# Shaping a nanobody against a biotin carboxyl carrier protein

A glutamate sits on a strand of the target, offering both its charged side chain and its backbone for hydrogen bonding. That target is the acetyl-CoA carboxylase biotin carboxyl carrier protein of Saccharopolyspora shandongensis, and the binder is a 125-residue nanobody. None of these binders has been made or tested: structures and binding effects alike are predictions.

Target sequence: MAETIQADMGANVWKILVKQGDRVENEEPLMILEAMKMEIPILAEESGTVVALRVAEGDSVAPGQALVDFETE

Starting nanobody: QVQLVESGGGSVQAGGSLRLSCVASGDTSSIWVMGWFRQAPGKEREGVAALHLIIRATYYADSVKGRFTVSLDNAKNTVYLQMNSLKPEDTALYYCAAALIGTFDYLDPDNYDYWGQGTQVTVSA

Modelled complex:
């Protein structure tokens, strides 16, 4: 099942921990955003495969902005 | 709900080595950063080394770079501090600390949520 993971709030993309094609487990961190000097983890909610990264490290993102396209198992 | 227990302290001559251990127990899946801190008598607690468990990055105070190495044994929930080329100025009570979600500046003790009891390191001339 395909899904797009979105930002909940405005933030900066600090670290991307996966690449296109990676298989990840449920709860595995995909990237870390930063806002207000706090780390904001973006986790896989189910096991699956990273289809595409919609952002790069250093980008600013807005609420609702697409971060990762994901294919759940 | 995290408990940290340090061990491995002791007395050593200058130039010697020690390896400190910090065993984490309890709610350890929530830990994102582990840090080592030290406090000499009459001084403030200072950051020594840190390991970000998620991005697998290490951070060192300038005074210990090249001499100290922080590492992790995931299977044992244990973080190590390998201290080589020890100097008398390294004499201090060494603390392990954990943070649940990191706040940038991983050598700042104010950003850590849980603390161990400390283990004494004494380096004689």
């Amino acid at each position: 099942m395909a899904e797009t993971i979105q930002a909940d709030m405005g933030a900066n993309v600090w670290k991307i921990l996966v690449k296109q094609g990676d298989r990840v487990e449920n709860e595995e961190p995909l990237m870390i955003l930063e806002a207000m000097k706090m780390e904001i983890p973006i986790l896989a909610e189910e096991s699956g495969t990273v289809v595409a990264l919609r952002v790069a490290e250093g980008d600013s993102v807005a609420p609702g902005q697409a971060l990762v396209d994901f294919e759940t198992e | 709900q995290v408990q940290l227990v340090e061990s491995g302290g002791g007395s050593v001559q200058a130039g010697g080595s020690l390896r400190l251990s910090c065993v984490a127990s309890g709610d350890t899946s929530s830990i994102w950063v582990m840090g080592w801190f030290r406090q000499a008598p009459g001084k403030e607690r200072e950051g020594v080394a840190a390991l970000h468990l998620i991005i697998r990055a290490t951070y060192y105070a300038d005074s210990v770079k090249g001499r100290f190495t922080v590492s992790l044994d995931n299977a044992k929930n244990t973080v190590y501090l390998q201290m080589n080329s020890l100097k008398p100025e390294d004499t201090a009570l060494y603390y392990c600390a954990a943070a649940l979600i990191g706040t940038f500046d991983y050598l700042d003790p104010d950003n850590y949520d849980y603390w161990g009891q400390g283990t004494q390191v004494t380096v004689s001339a």

Numbering runs sequentially along each chain, without an antibody scheme. The glutamate is target E39, which hydrogen-bonds to the binder's H52 (CDR2) and Y106 (CDR3) and pairs backbone to backbone with its G102 (CDR3). Nearby, binder W32 (CDR1) rests on target I32 and P41, while binder I55 (CDR2) and F104 (CDR3) meet target W14.

All mutations are in the binder. Each mutant is compared with the baseline, the best design so far.

## T103R

Is T103R bad news for predicted binding?

Result: No, it's good news, and T103R enters the baseline.

In CDR3, threonine and arginine both only graze target K37 and M38. Binder F104 gains packing on target M38, while binder I101 loses it on target E39. These shifts do not clearly explain the gain.

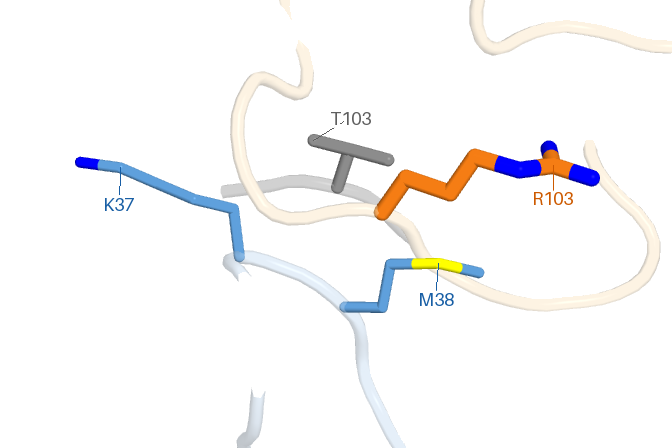
T103R beside target K37 and M38, with the old side chain gray, the new one orange and target residues blue. Only one of the repeated predictions is pictured each time, with dashes for its possible hydrogen bonds; the text follows the consensus of the predictions, so the two can differ.

## W32I and H52R

Which is predicted to bind more tightly, the W32I/H52R mutant or the baseline?

Result: The baseline, by far.

Binder W32 covers target P29, I32 and P41, and binder H52 hydrogen-bonds to target E39. The mutant has no reliable pose. Isoleucine offers less surface, and arginine may be too long despite its complementary charge, but their effects cannot be separated.

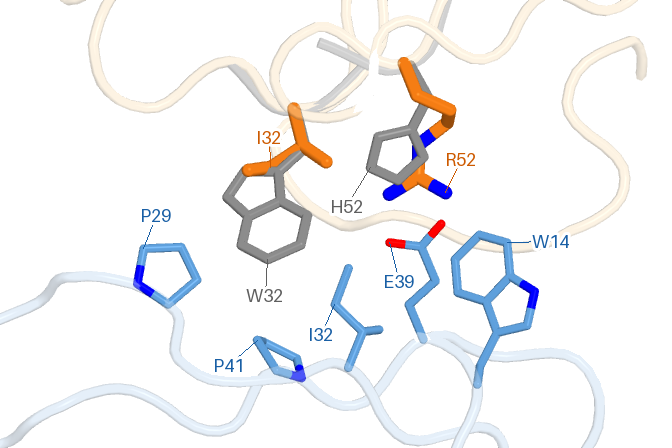
W32I and H52R laid onto the baseline pose, near target P29, I32, E39 and P41.

## H52Q and Y106G

Is H52Q/Y106G expected to be affinity-enhancing, affinity-reducing or neutral?

Result: Strongly affinity-reducing, as modelled.

Both original side chains hydrogen-bond to target E39 and pack against it. Glutamine could still donate a hydrogen bond, but glycine has no side chain. The mutant cannot be placed confidently, perhaps because the glutamate loses its partners.

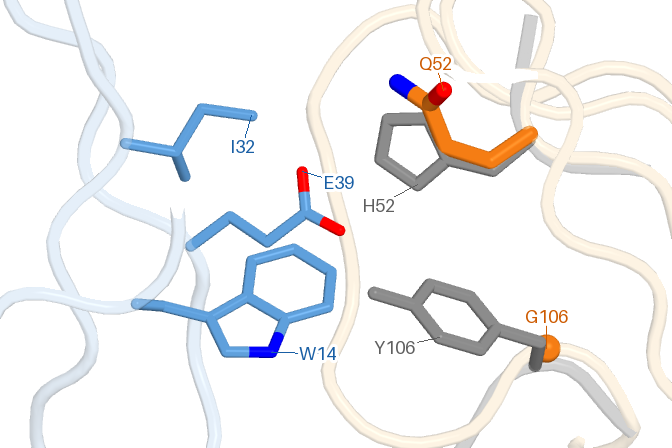
H52Q and Y106G laid onto the baseline pose, near target W14, I32 and E39.

## I55F and G102R

Do I55F and G102R spell trouble for predicted binding?

Result: Yes, serious trouble.

Binder I55 lies against target W14 and K15, and binder G102 bonds to the backbone of target E39. No dependable pose emerges after the change. Either larger side chain could crowd the interface.

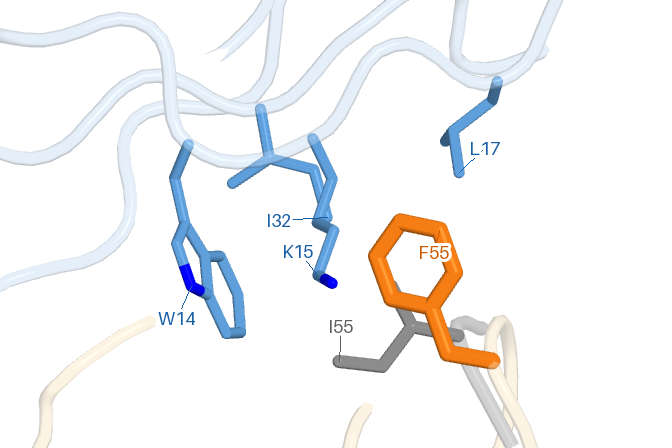
I55F laid onto the baseline pose, near target W14, K15, L17 and I32.

## F104N

Compare F104N with the baseline: which has the tighter computed binding?

Result: The baseline does.

Binder F104 packs against target W14, E34, K37, M38 and E39, and shares a backbone hydrogen bond with that lysine. With asparagine, the pose is uncertain. A short polar group probably cannot cover the target's tryptophan and the carbon stretches of its neighbors.

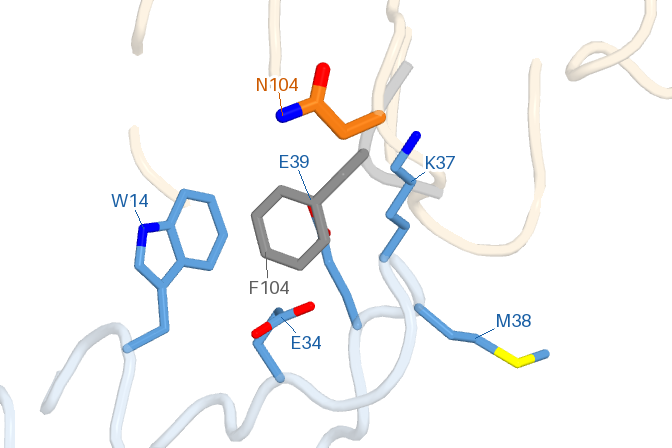
F104N among target W14, E34, K37, M38 and E39.

## G102L and F104L

Does G102L/F104L raise predicted affinity, lower it or leave it unchanged?

Result: It lowers it sharply.

In the baseline, these positions bond to the target backbone at E39 and K37. The mutant finds no convincing pose. Leucine keeps 104 hydrophobic but changes its shape, while at 102 it adds bulk where the chains meet. Either could contribute.

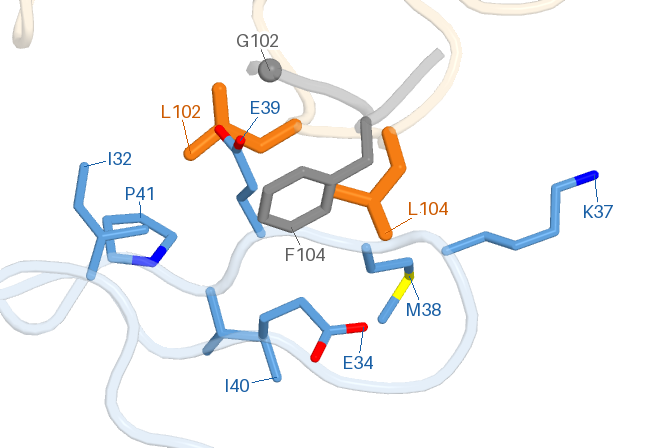
G102L and F104L near target E34, K37, M38 and E39.

## W32R

Is W32R bad news for modelled binding?

Result: Yes, it's bad news.

The binder's tryptophan spans target P29, I32 and P41, whereas arginine leaves the placement unresolved. This single mutation suggests that the nonpolar patch prefers a broad ring to a flexible, charged chain.

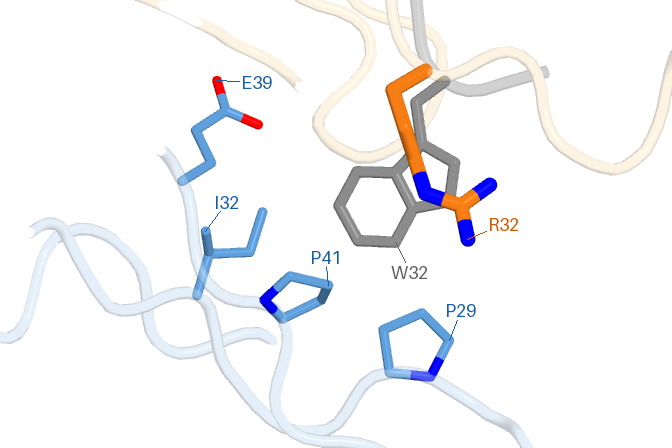
W32R beside target P29, I32, E39 and P41.

## G102L, F104I and Y106F

Which should bind more tightly by prediction, G102L/F104I/Y106F or the baseline?

Result: The baseline, by a wide margin.

Y106F removes the hydroxyl that can bond to target E39, G102L adds bulk beside that residue's backbone, and F104I puts a branched chain where a ring meets target W14. Without a trustworthy pose or separate mutants, the cause stays open.

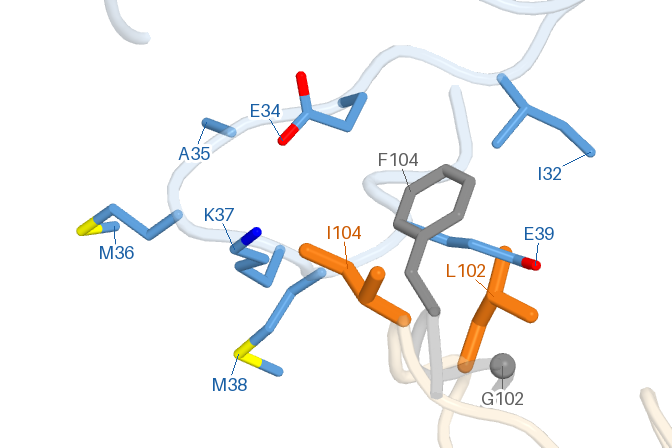
F104I and G102L laid onto the baseline pose, near target E34, K37, M38 and E39.

## I101F and G102V

How would you classify the predicted effect of I101F/G102V: affinity-enhancing, affinity-reducing or neutral?

Result: Strongly affinity-reducing.

Binder I101, in CDR3, only brushes target E39, while binder G102 bonds to its backbone. The mutant's contacts cannot be assigned reliably. Branched valine may obstruct backbone pairing, though the new ring could also interfere.

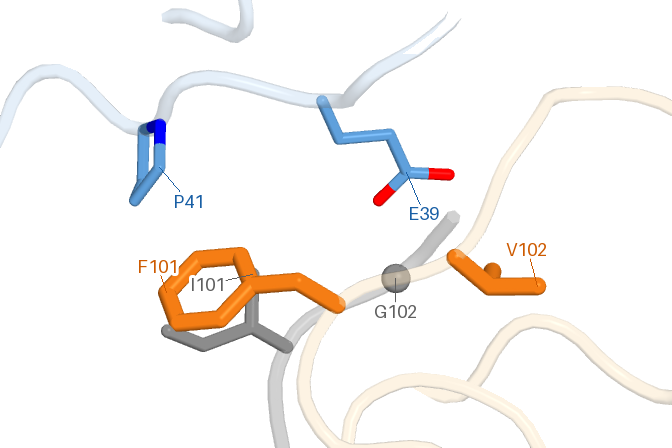
I101F and G102V beside target E39 and P41.

## I101V, F104M and D108E

Are I101V, F104M and D108E together bad news for predicted binding?

Result: No, they're good news, and all three join T103R in the baseline.

Binder M104 keeps the phenylalanine's packing partners and its backbone bond to target K37, perhaps fitting more easily because it is flexible. Binder V101 now packs against target E39 and P41, and binder W32 gains packing on that glutamate. CDR3 position 108 makes no steady contact before or after. This mutant alone cannot apportion the credit.

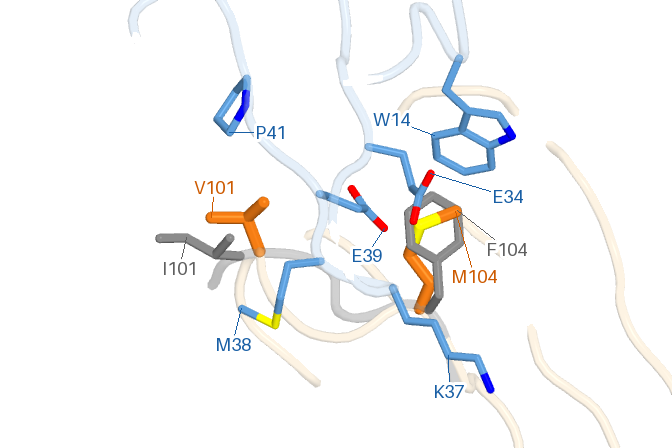
F104M and I101V among target W14, E34, K37, M38, E39 and P41.

## M104F

Which has the tighter predicted binding, the M104F mutant or the baseline?

Result: The baseline does.

Phenylalanine retains the backbone bond and packing at target K37 but loses methionine's contacts with target W14, E34, M38 and E39. Binder V101 also loses its packing, and binder W32 trades packing on target E39 for a hydrogen bond. This reversal isolates position 104: in this background, the predictions prefer methionine.

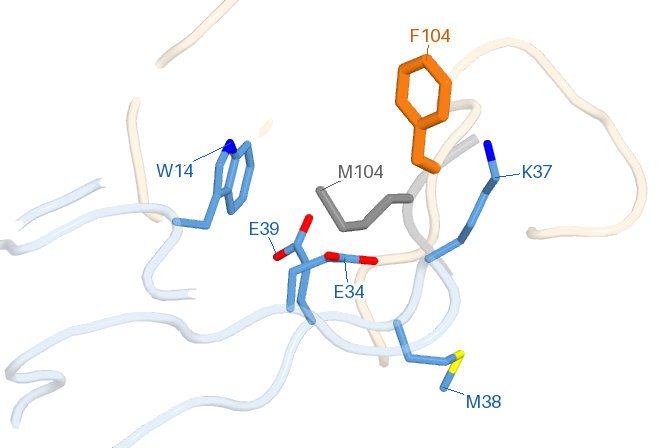
M104F among target W14, E34, K37, M38 and E39.

## M34L and I54Q

Is M34L/I54Q computed to be affinity-enhancing, affinity-reducing or neutral?

Result: Affinity-enhancing in the prediction, so both mutations enter the baseline.

CDR1 position 34 has no steady target contact with either side chain. In CDR2, I54 skims target L17 and I32, and Q54 skims target P29 as well. Binder W32 swaps packing on target E39 for a hydrogen bond, while binder V101 loses its packing. Glutamine may suit a partly exposed edge, but the contacts offer no clear explanation.

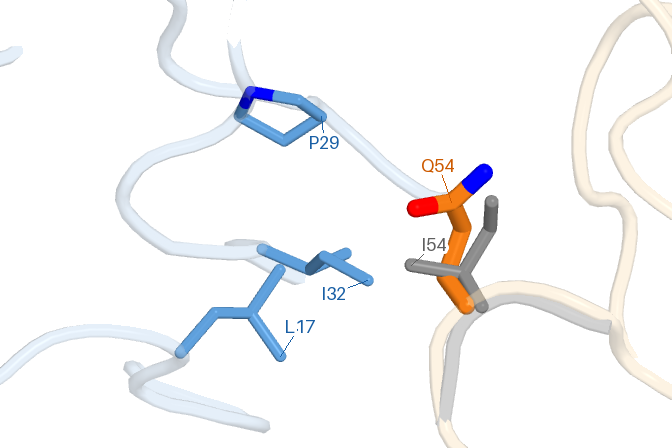
I54Q beside target L17, P29 and I32.

## R103Y and M104F

Is R103Y/M104F a setback for predicted binding?

Result: Yes, a large one.

Tyrosine rests on target M38, as arginine does in this baseline. Phenylalanine keeps methionine's contacts and adds target E39, so the contacts do not explain the drop. M104F is unfavorable alone in the previous baseline, and R103Y may add to that cost.

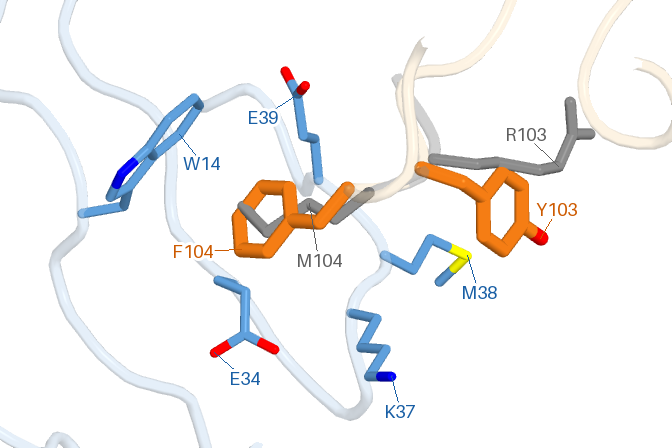
R103Y and M104F among target W14, E34, K37, M38 and E39.

## H52D and G102F

Compare H52D/G102F with the baseline: which is expected to bind more tightly?

Result: The baseline, by far.

Both original residues hydrogen-bond to target E39, and the mutant yields no credible pose. Aspartate may repel the glutamate, while phenylalanine may hold the backbones apart.

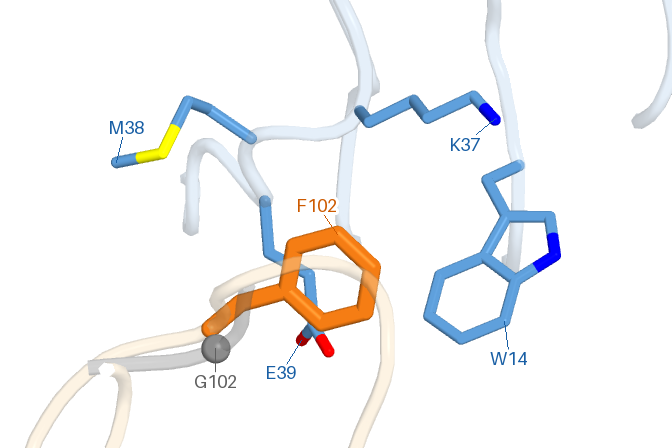
G102F laid onto the baseline pose, near target W14, K37, M38 and E39.

## G102A and R103G

Does G102A/R103G enhance modelled affinity, reduce it or make no difference?

Result: It reduces it greatly.

Binder A102 touches target E39 but lacks glycine's backbone hydrogen bond. Binder G103 only grazes target K37 and M38, losing arginine's packing on the latter. Added packing by binder W32 and M104 does not compensate. Even a methyl group may disrupt the pairing, although glycine at 103 could also loosen the loop.

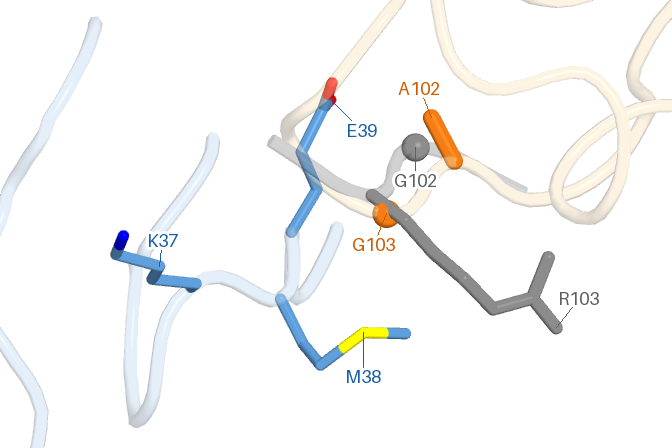
G102A and R103G beside target K37, M38 and E39.

## I55V, G102R and Y106L

Are I55V, G102R and Y106L bad news for predicted binding?

Result: Yes, very bad news.

Valine shortens the side chain facing target W14 and K15. Leucine cannot reproduce tyrosine's hydrogen bond to target E39, and arginine may crowd that residue's backbone. With no reliable pose, each remains a possible cause.

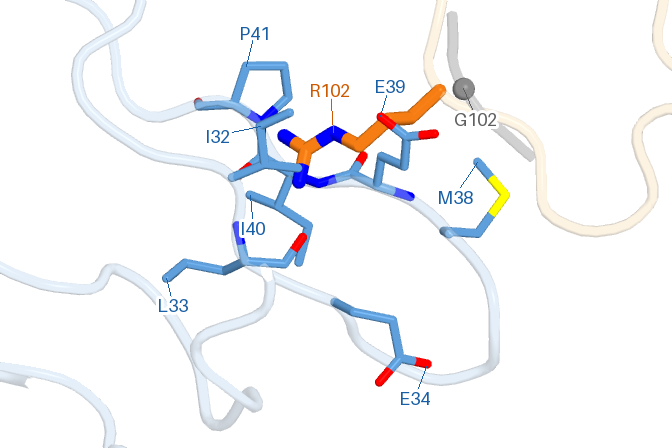
G102R laid onto the baseline pose, near target I32, E34, M38, E39 and P41.

## The final design

The best design carries M34L, I54Q, I101V, T103R, F104M and D108E. Its predicted binding is far better than the starting nanobody's, and its interface is modelled with moderate confidence.

Final sequence: QVQLVESGGGSVQAGGSLRLSCVASGDTSSIWVLGWFRQAPGKEREGVAALHLQIRATYYADSVKGRFTVSLDNAKNTVYLQMNSLKPEDTALYYCAAALVGRMDYLEPDNYDYWGQGTQVTVSA

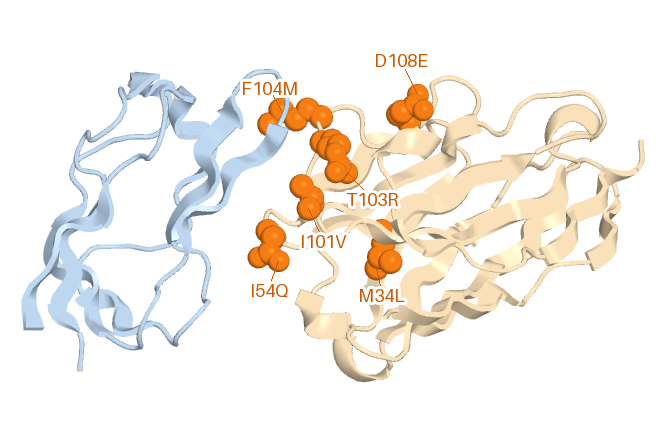
The final complex, with the target pale blue, the binder pale orange and side chains that differ from the start as orange spheres.

## What this target wants from a binder

The predictions favor surrounding target E39 with hydrogen-bond donors, here binder W32, H52 and Y106. They also favor backbone pairing of binder G102 with target E39, and of binder M104 with target K37. Every mutant replacing G102 fares far worse, although each carries other mutations too.

Around that center, the predictions favor nonpolar cover: binder W32's broad ring on target P29, I32 and P41, binder I55 on target W14 and K15, and a flexible methionine at 104 against target W14, E34 and K37. At 103, they prefer arginine, which ends up against target M38, to threonine.

They disfavor arginine at 32 and asparagine at 104. Less certainly, since the evidence comes from combined mutations, they argue against adding any side chain at 102 or replacing H52 or Y106.